# A nanobody against a nuclear transport factor 2 family protein

The surface this nanobody covers combines helix, loop and strand, with acidic and polar side chains lying among hydrophobic ones. It belongs to the target, a nuclear transport factor 2 family protein from Defluviimonas, whose sequence here may represent a single domain. All structures and effects on binding described here are computed predictions, not laboratory measurements.

Target sequence: MTKLISAIVLPLAFVCEASAQESTEDVLMANLRGVGALDVDQILATYDDEATLITPTKIYSGRDAIRDFYEEFVQEFSQPDITMNSDGMNISGNTALLIWSGESPRNIYEYATETYIVESGKIVRHSFAGKITPKQ

Starting nanobody: QVQLQESGGGLVQAGGSLRLSCAASGTSIRDYAGGWYRQAPGKEREFVATINPSGGTLYADSVKGRFTISRDNAKNTVYLQMNSLKPEDTAVYYCAVLYRFGTAYRYWGQGTQVTVSS

This is the structural model for those sequences.
Amino acid sequence: MTKLISAIVLPLAFVCEASAQESTEDVLMANLRGVGALDVDQILATYDDEATLITPTKIYSGRDAIRDFYEEFVQEFSQPDITMNSDGMNISGNTALLIWSGESPRNIYEYATETYIVESGKIVRHSFAGKITPKQ
Amino acid sequence: QVQLQESGGGLVQAGGSLRLSCAASGTSIRDYAGGWYRQAPGKEREFVATINPSGGTLYADSVKGRFTISRDNAKNTVYLQMNSLKPEDTAVYYCAVLYRFGTAYRYWGQGTQVTVSS
């Protein structure tokens, strides 16, 4: 039996494509587009309402708390003469790893990692850590 | 090629107003952060204001309440309305547009001179 007969494929493909969810890669790319645009609303649209962001110094519980983190980030990275370099990205199932480095007038990010766990097309868990040296 | 052209600078008395424009060509600015920066003689370029695609804004403390950044995506243009100008606002004003995470790349304009006389 041909499993993709045109009449059967049309109804099944219609339903399948209408219900397709964003992949982990799609969610990460949408998040990073928001980061590059310094757009906190675009960034937060990729987070679940009850998502958590864990950093070495603070846990941000829920989308509103995560907004506070990104408002500080945008303030720092709106300064002139900043860099942000992608040093690596890997995705396995619902888990994404980003490695990056950068510099601002305030900090040197010698090595930074982000891990994202994506469920139902939204980031539900996010951890950030890195070797960050404050500038005087 | 993305190109940014600033306009609207000039000489103005303290307390006066100017409106700067930054017209972009070679790409739509809809998906970019737009920004204004300035450089006074002998000083480093400093942040003035940004506006993101969702309309969120950020201002340097020195200009809050006096300057307003805006965008018109249909005209592919970013604006800076500068009110209550002071002599310390004298600088070359540069427009910038950010494009992508990973390089922090910014397209820069040539600059427009703003001179505020006392």

Numbering is sequential along each chain, with no antibody scheme. At the outset, the binder's CDR2 loop lies against target A37, L38 and D39 and the helix carrying V74 and Q75. Its CDR3 loop runs beside the target strand at T83 and M84, while its framework covers target S78 to P80. Each round swaps one or two binder residues in the working design, meaning the best so far, and is judged against it.

## CDR2 and the surrounding contacts

Round 1. Binder P53 rests on target A37 and D39, and binder L98 on target L38. What happens with P53D and L98I together?

Prediction: The pair is predicted to be damaging, and no reliable binding arrangement emerges. An aspartate could repel target D39, and isoleucine branches closer to the backbone than leucine, but the swaps cannot be judged separately.

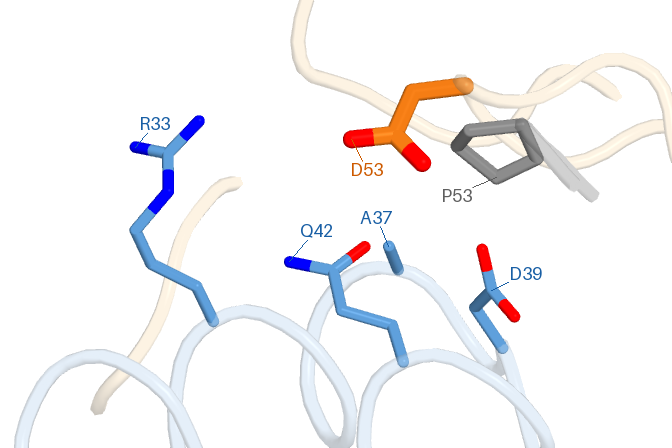
P53D near target A37, D39 and Q42, with the old side chain gray, the new one orange and target residues blue. In every panel, a dashed line is a polar contact in that particular model; some don't hold up in repeat predictions, and the text doesn't count them.

Round 2. Binder S54 hydrogen-bonds to target D39 through both backbone and side chain. How does S54R fare?

Prediction: This swap is expected to be damaging, leaving the binder's placement uncertain. Arginine complements aspartate in charge, but its length probably cannot reproduce serine's close hydrogen bonding.

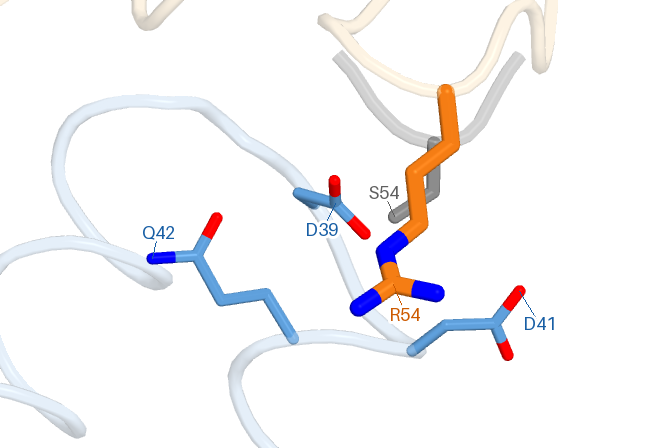
S54R beside target D39, D41 and Q42.

Round 3. Binder L58 leans on V74 and Q75 in a target helix. What does L58N do?

Prediction: The modelled effect is damaging, with no dependable pose. Asparagine is near leucine in size but polar, so it likely makes a poor partner for the valine.

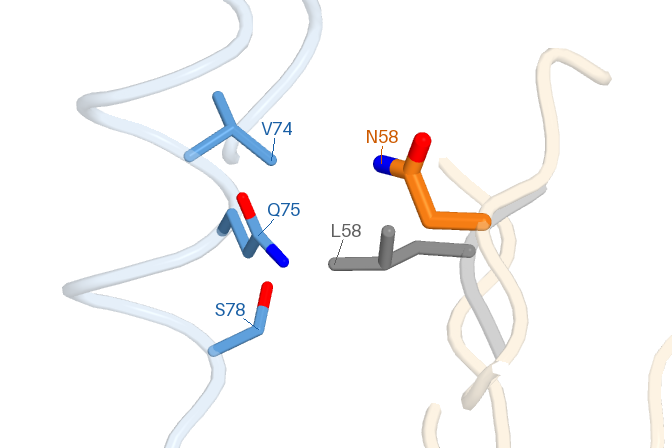
L58N beside target V74, Q75 and S78.

Round 4. Binder N52 hydrogen-bonds to the backbone of target L38 and touches D39. What follows from N52W?

Prediction: Tryptophan is predicted to be damaging, and the complex does not settle into a clear arrangement. Its large rings may not fit so close to the target loop.

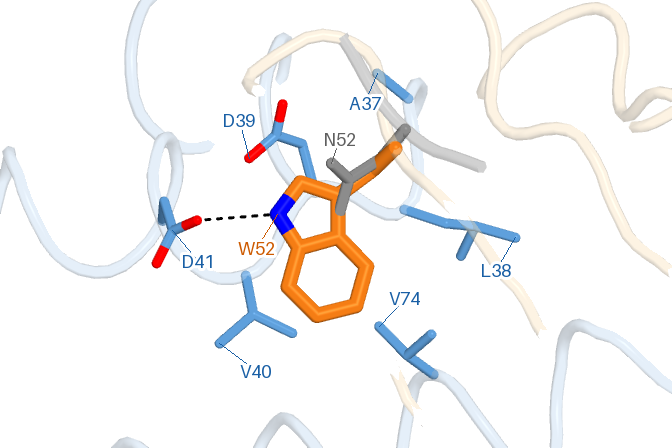
N52W near target A37, L38, D39 and V40.

Round 5. Binder L58 contacts target V74 and Q75, while binder G102 pairs its backbone with target M84. What about L58F with G102D?

Prediction: Together they come out as damaging, without a trustworthy pose. Phenylalanine could crowd the helix, or losing glycine's flexibility could disturb the backbone pairing; either or both may be responsible.

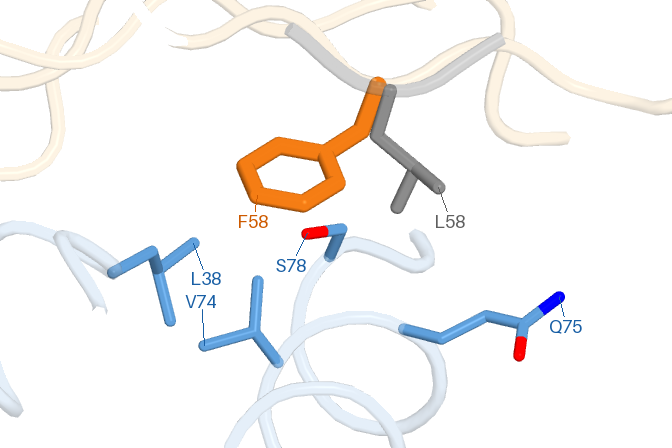
L58F near target L38, V74, Q75 and S78.

Round 6. Binder P53 sits against target A37 and D39. How does P53R alone compare?

Prediction: It is predicted to be damaging, and the binder's position is unresolved. Neither charge has helped here, which suggests that proline's compact ring or its restraint on the loop matters more.

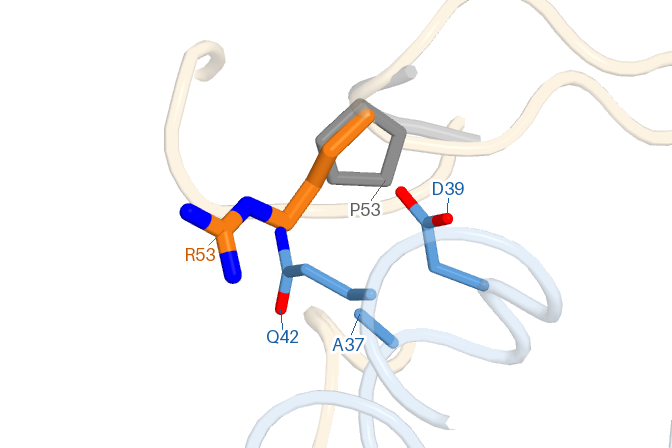
P53R, laid onto the earlier design's pose, near target A37, D39 and Q42.

Round 7. Binder T50 only grazes target S78, and binder T103 makes a backbone pairing with target M84. What comes of T50N plus T103Y?

Prediction: The combination is computed to be damaging and yields no convincing complex. Both threonines give way to larger residues, but nothing shows which swap is at fault.

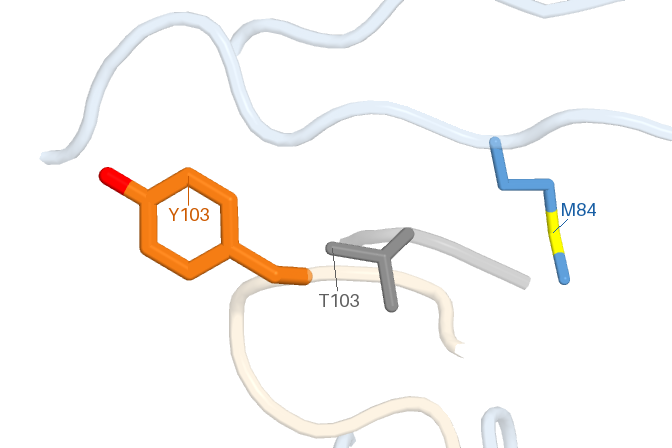
T103Y beside target M84.

Round 8. Binder P53 still meets target A37 and D39. What is the effect of P53V?

Prediction: Valine is expected to be damaging, again with uncertain placement. Since even a small, uncharged replacement fares worse, proline probably contributes by shaping the CDR2 backbone.

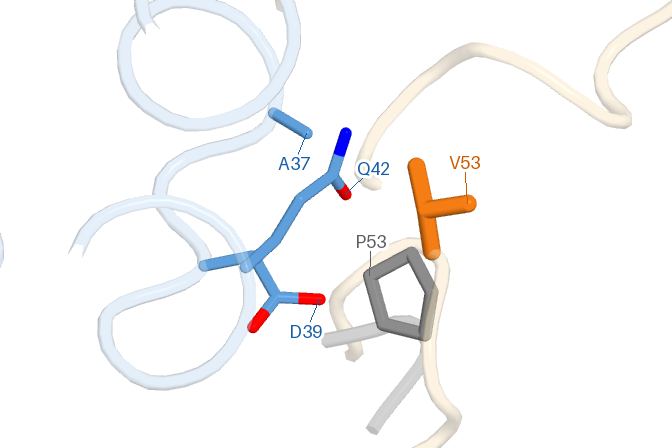
P53V beside target A37, D39 and Q42.

Round 9. Binder N52 touches target D39 and bonds to the L38 backbone. Where does N52S lead?

Prediction: The swap is predicted to be strongly advantageous and enters the working design. Serine stays against D39 and now hydrogen-bonds to it instead of L38. The shorter side chain may let CDR2 sit more comfortably on this loop, consistent with the poor result for tryptophan.

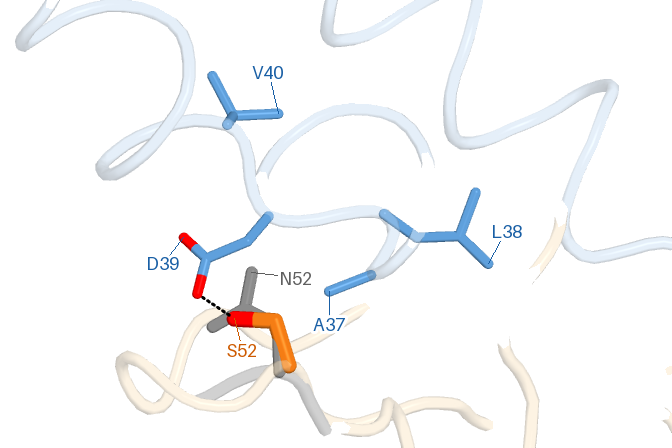
N52S beside target A37, L38, D39 and V40.

## CDR3 and the target loops

Round 10. Binder R106 initially bonded to the backbone of target F77 and Q79, but in the working design it only brushes D81 and I82. How does R106W perform?

Prediction: Tryptophan proves highly advantageous in the model and is carried forward. It lies against target L38 and I82 and hydrogen-bonds to the F77 and Q79 backbone. Elsewhere, binder T103 gains contact with target T83 and N85, while binder A33 loses its packing against L38. Tryptophan probably suits this spot because it combines a broad hydrophobic face with a hydrogen-bond donor.

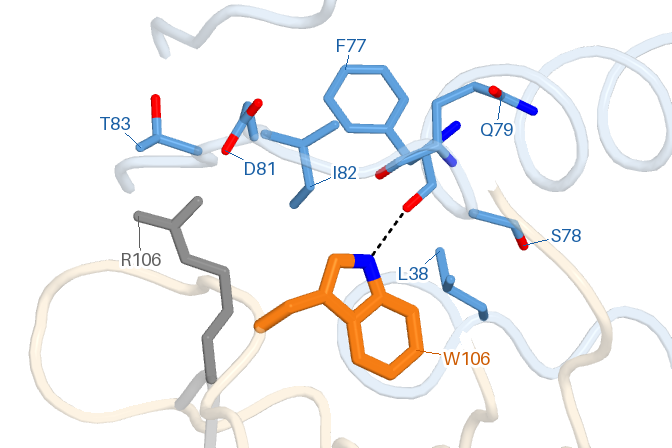
R106W among target L38, F77, Q79 and I82.

Round 11. Binder S52 touches and hydrogen-bonds to target D39. What happens with S52G?

Prediction: Glycine is predicted to be severely damaging, and no reliable pose remains. Removing the side chain may leave a gap against D39 and make the loop too flexible.

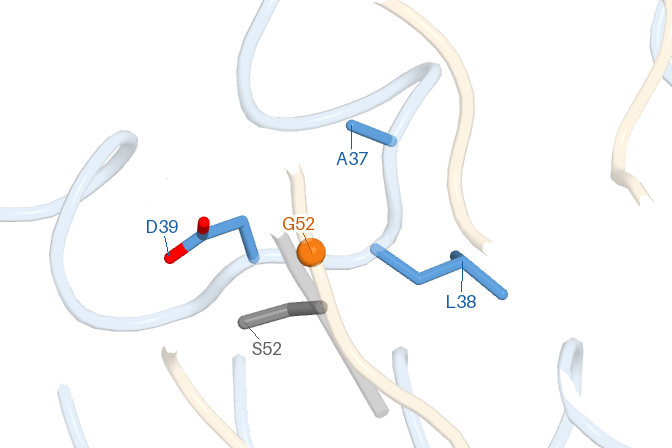
S52G near target A37, L38 and D39.

Round 12. Binder L98 nestles against target L38. What does L98Y bring?

Prediction: The computed result is very damaging. Tyrosine still reaches L38, but binder T50 loses a hydrogen bond to target S78 that the working design has acquired. The bulkier ring may push the binder out of position, which would fit the earlier hint, from L98I in a pair, that shape matters here.

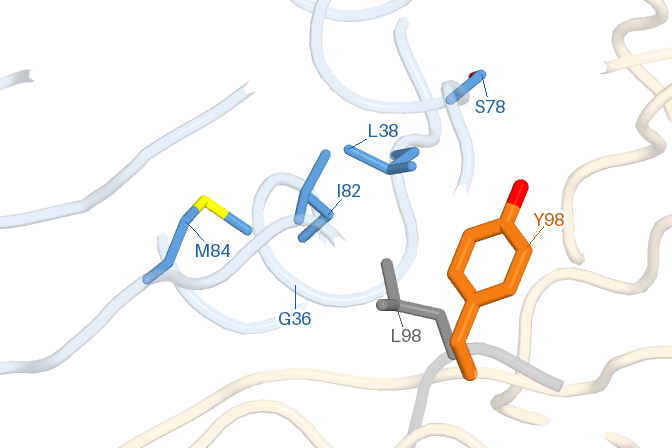
L98Y near target L38, S78, I82 and M84.

Round 13. Binder A33, in CDR1, has only slight contact with target A37 and L38. How does A33I turn out?

Prediction: It is expected to be heavily damaging, with the binder no longer placed convincingly. Light contact need not mean spare room, and isoleucine may crowd the target or neighbouring binder loops.

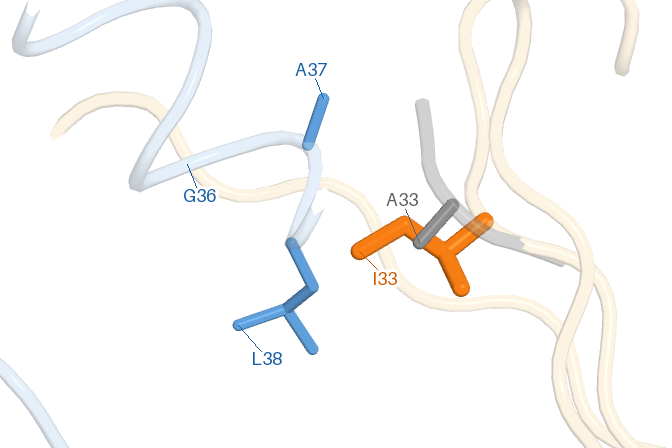
A33I beside target G36, A37 and L38.

Round 14. Binder F101 began against a hydrophobic patch including target L32 and V35, but now has no consistent partner. Binder A104 now touches target M84 and pairs with its backbone. What do F101D and A104I do together?

Prediction: The pair is predicted to be advantageous, and both swaps join the working design. D101 also lacks a lasting partner, I104 keeps the same contacts with M84, and binder R100 loses touch with target G36. These contacts do not explain the gain. Isoleucine's preference for strands or aspartate's ease in water might help, but neither swap is tested alone.

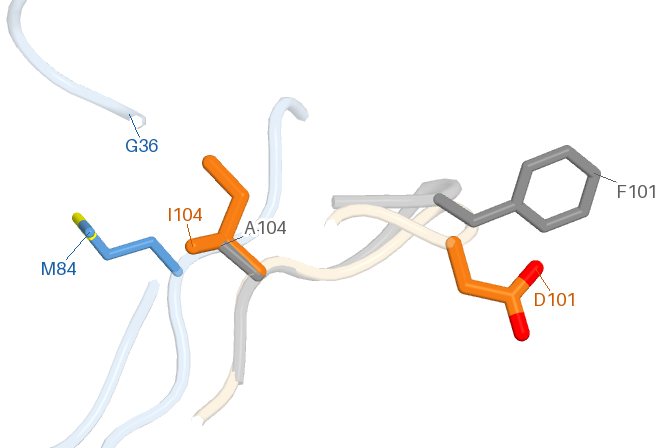
A104I and F101D, shown with target G36 and M84.

## CDR2 against the loop and helix

Round 15. Binder S52 lies against target D39 and donates a hydrogen bond to it. What is the result of S52A?

Prediction: Alanine is predicted to be tolerated, performing about the same, and the working design keeps serine. The contact with D39 survives without the hydrogen bond. Set beside glycine, asparagine and tryptophan, this suggests that a small side chain matters more than the hydroxyl.

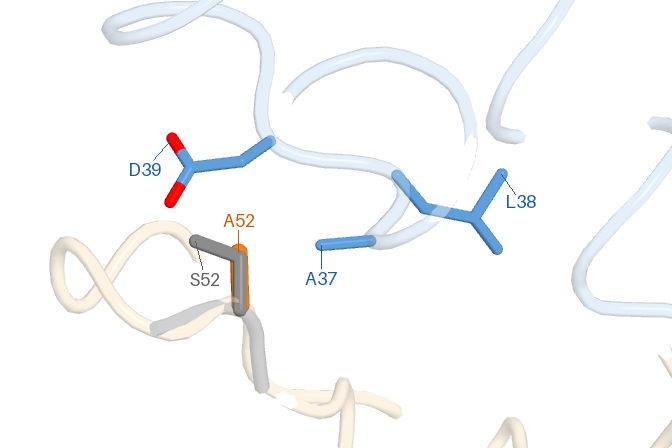
S52A beside target A37, L38 and D39.

Round 16. Binder L58 continues to cover target V74 and Q75. How does L58S compare?

Prediction: The model finds serine damaging, so leucine stays. S58 makes no sustained contact with the target. As with asparagine, the likely cost is lost hydrophobic packing against the helix.

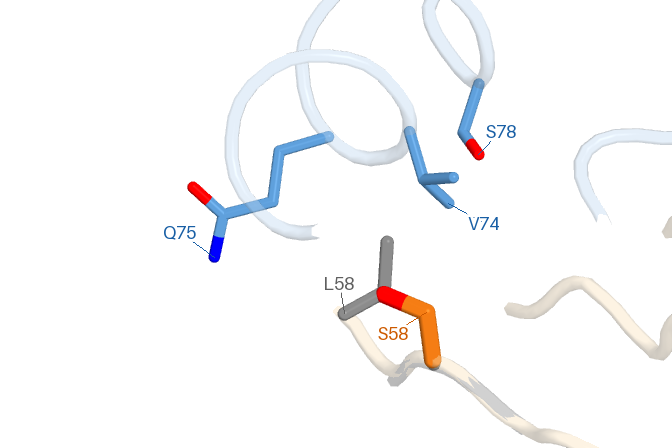
L58S near target V74, Q75 and S78.

## What this target wants from a binder

The best design overall comes from round 14 and carries N52S, F101D, A104I and R106W. It is predicted to be far better than the starting nanobody, with a confidently modelled interface.

Final nanobody: QVQLQESGGGLVQAGGSLRLSCAASGTSIRDYAGGWYRQAPGKEREFVATISPSGGTLYADSVKGRFTISRDNAKNTVYLQMNSLKPEDTAVYYCAVLYRDGTIYWYWGQGTQVTVSS

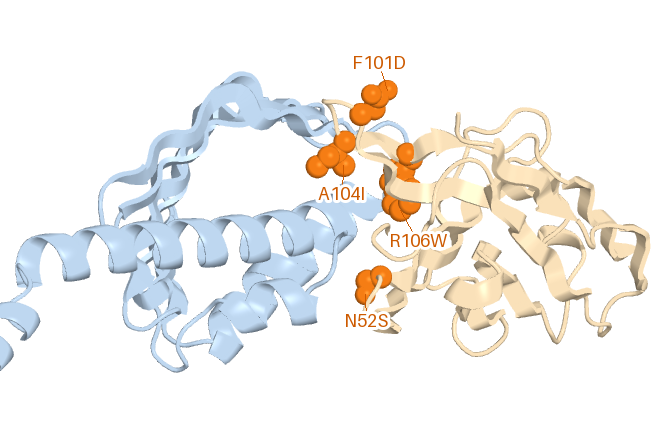
The final complex, with the target pale blue, the binder pale orange and side chains that differ from the start as orange spheres.

Around target D39, the predictions favor a compact CDR2: serine or alanine at binder position 52, proline at 53 and a short hydrogen-bonding serine at 54. They disfavor glycine or bulk at 52, and arginine at 53 or 54 despite the nearby acid.

On the hydrophobic surfaces, they favor binder L58 against target V74 and Q75, binder L98 against target L38, and tryptophan at 106, which in the final model lies against target S78 and I82 while bonding to the F77 and Q79 backbone. Polar replacements at 58, tyrosine at 98 and isoleucine in place of the small A33 are predicted liabilities.

Along the target strand, the favored design pairs binder I104 with the M84 backbone and sets binder T103 against T83 and N85, though the support for I104 is shared with D101. Binder Y37, F47, T50 and W108 complete the modelled interface around target S78 and P80, but none is tested individually. Overall, the predictions favor small, closely fitting side chains at the D39 loop and a large aromatic donor beside I82.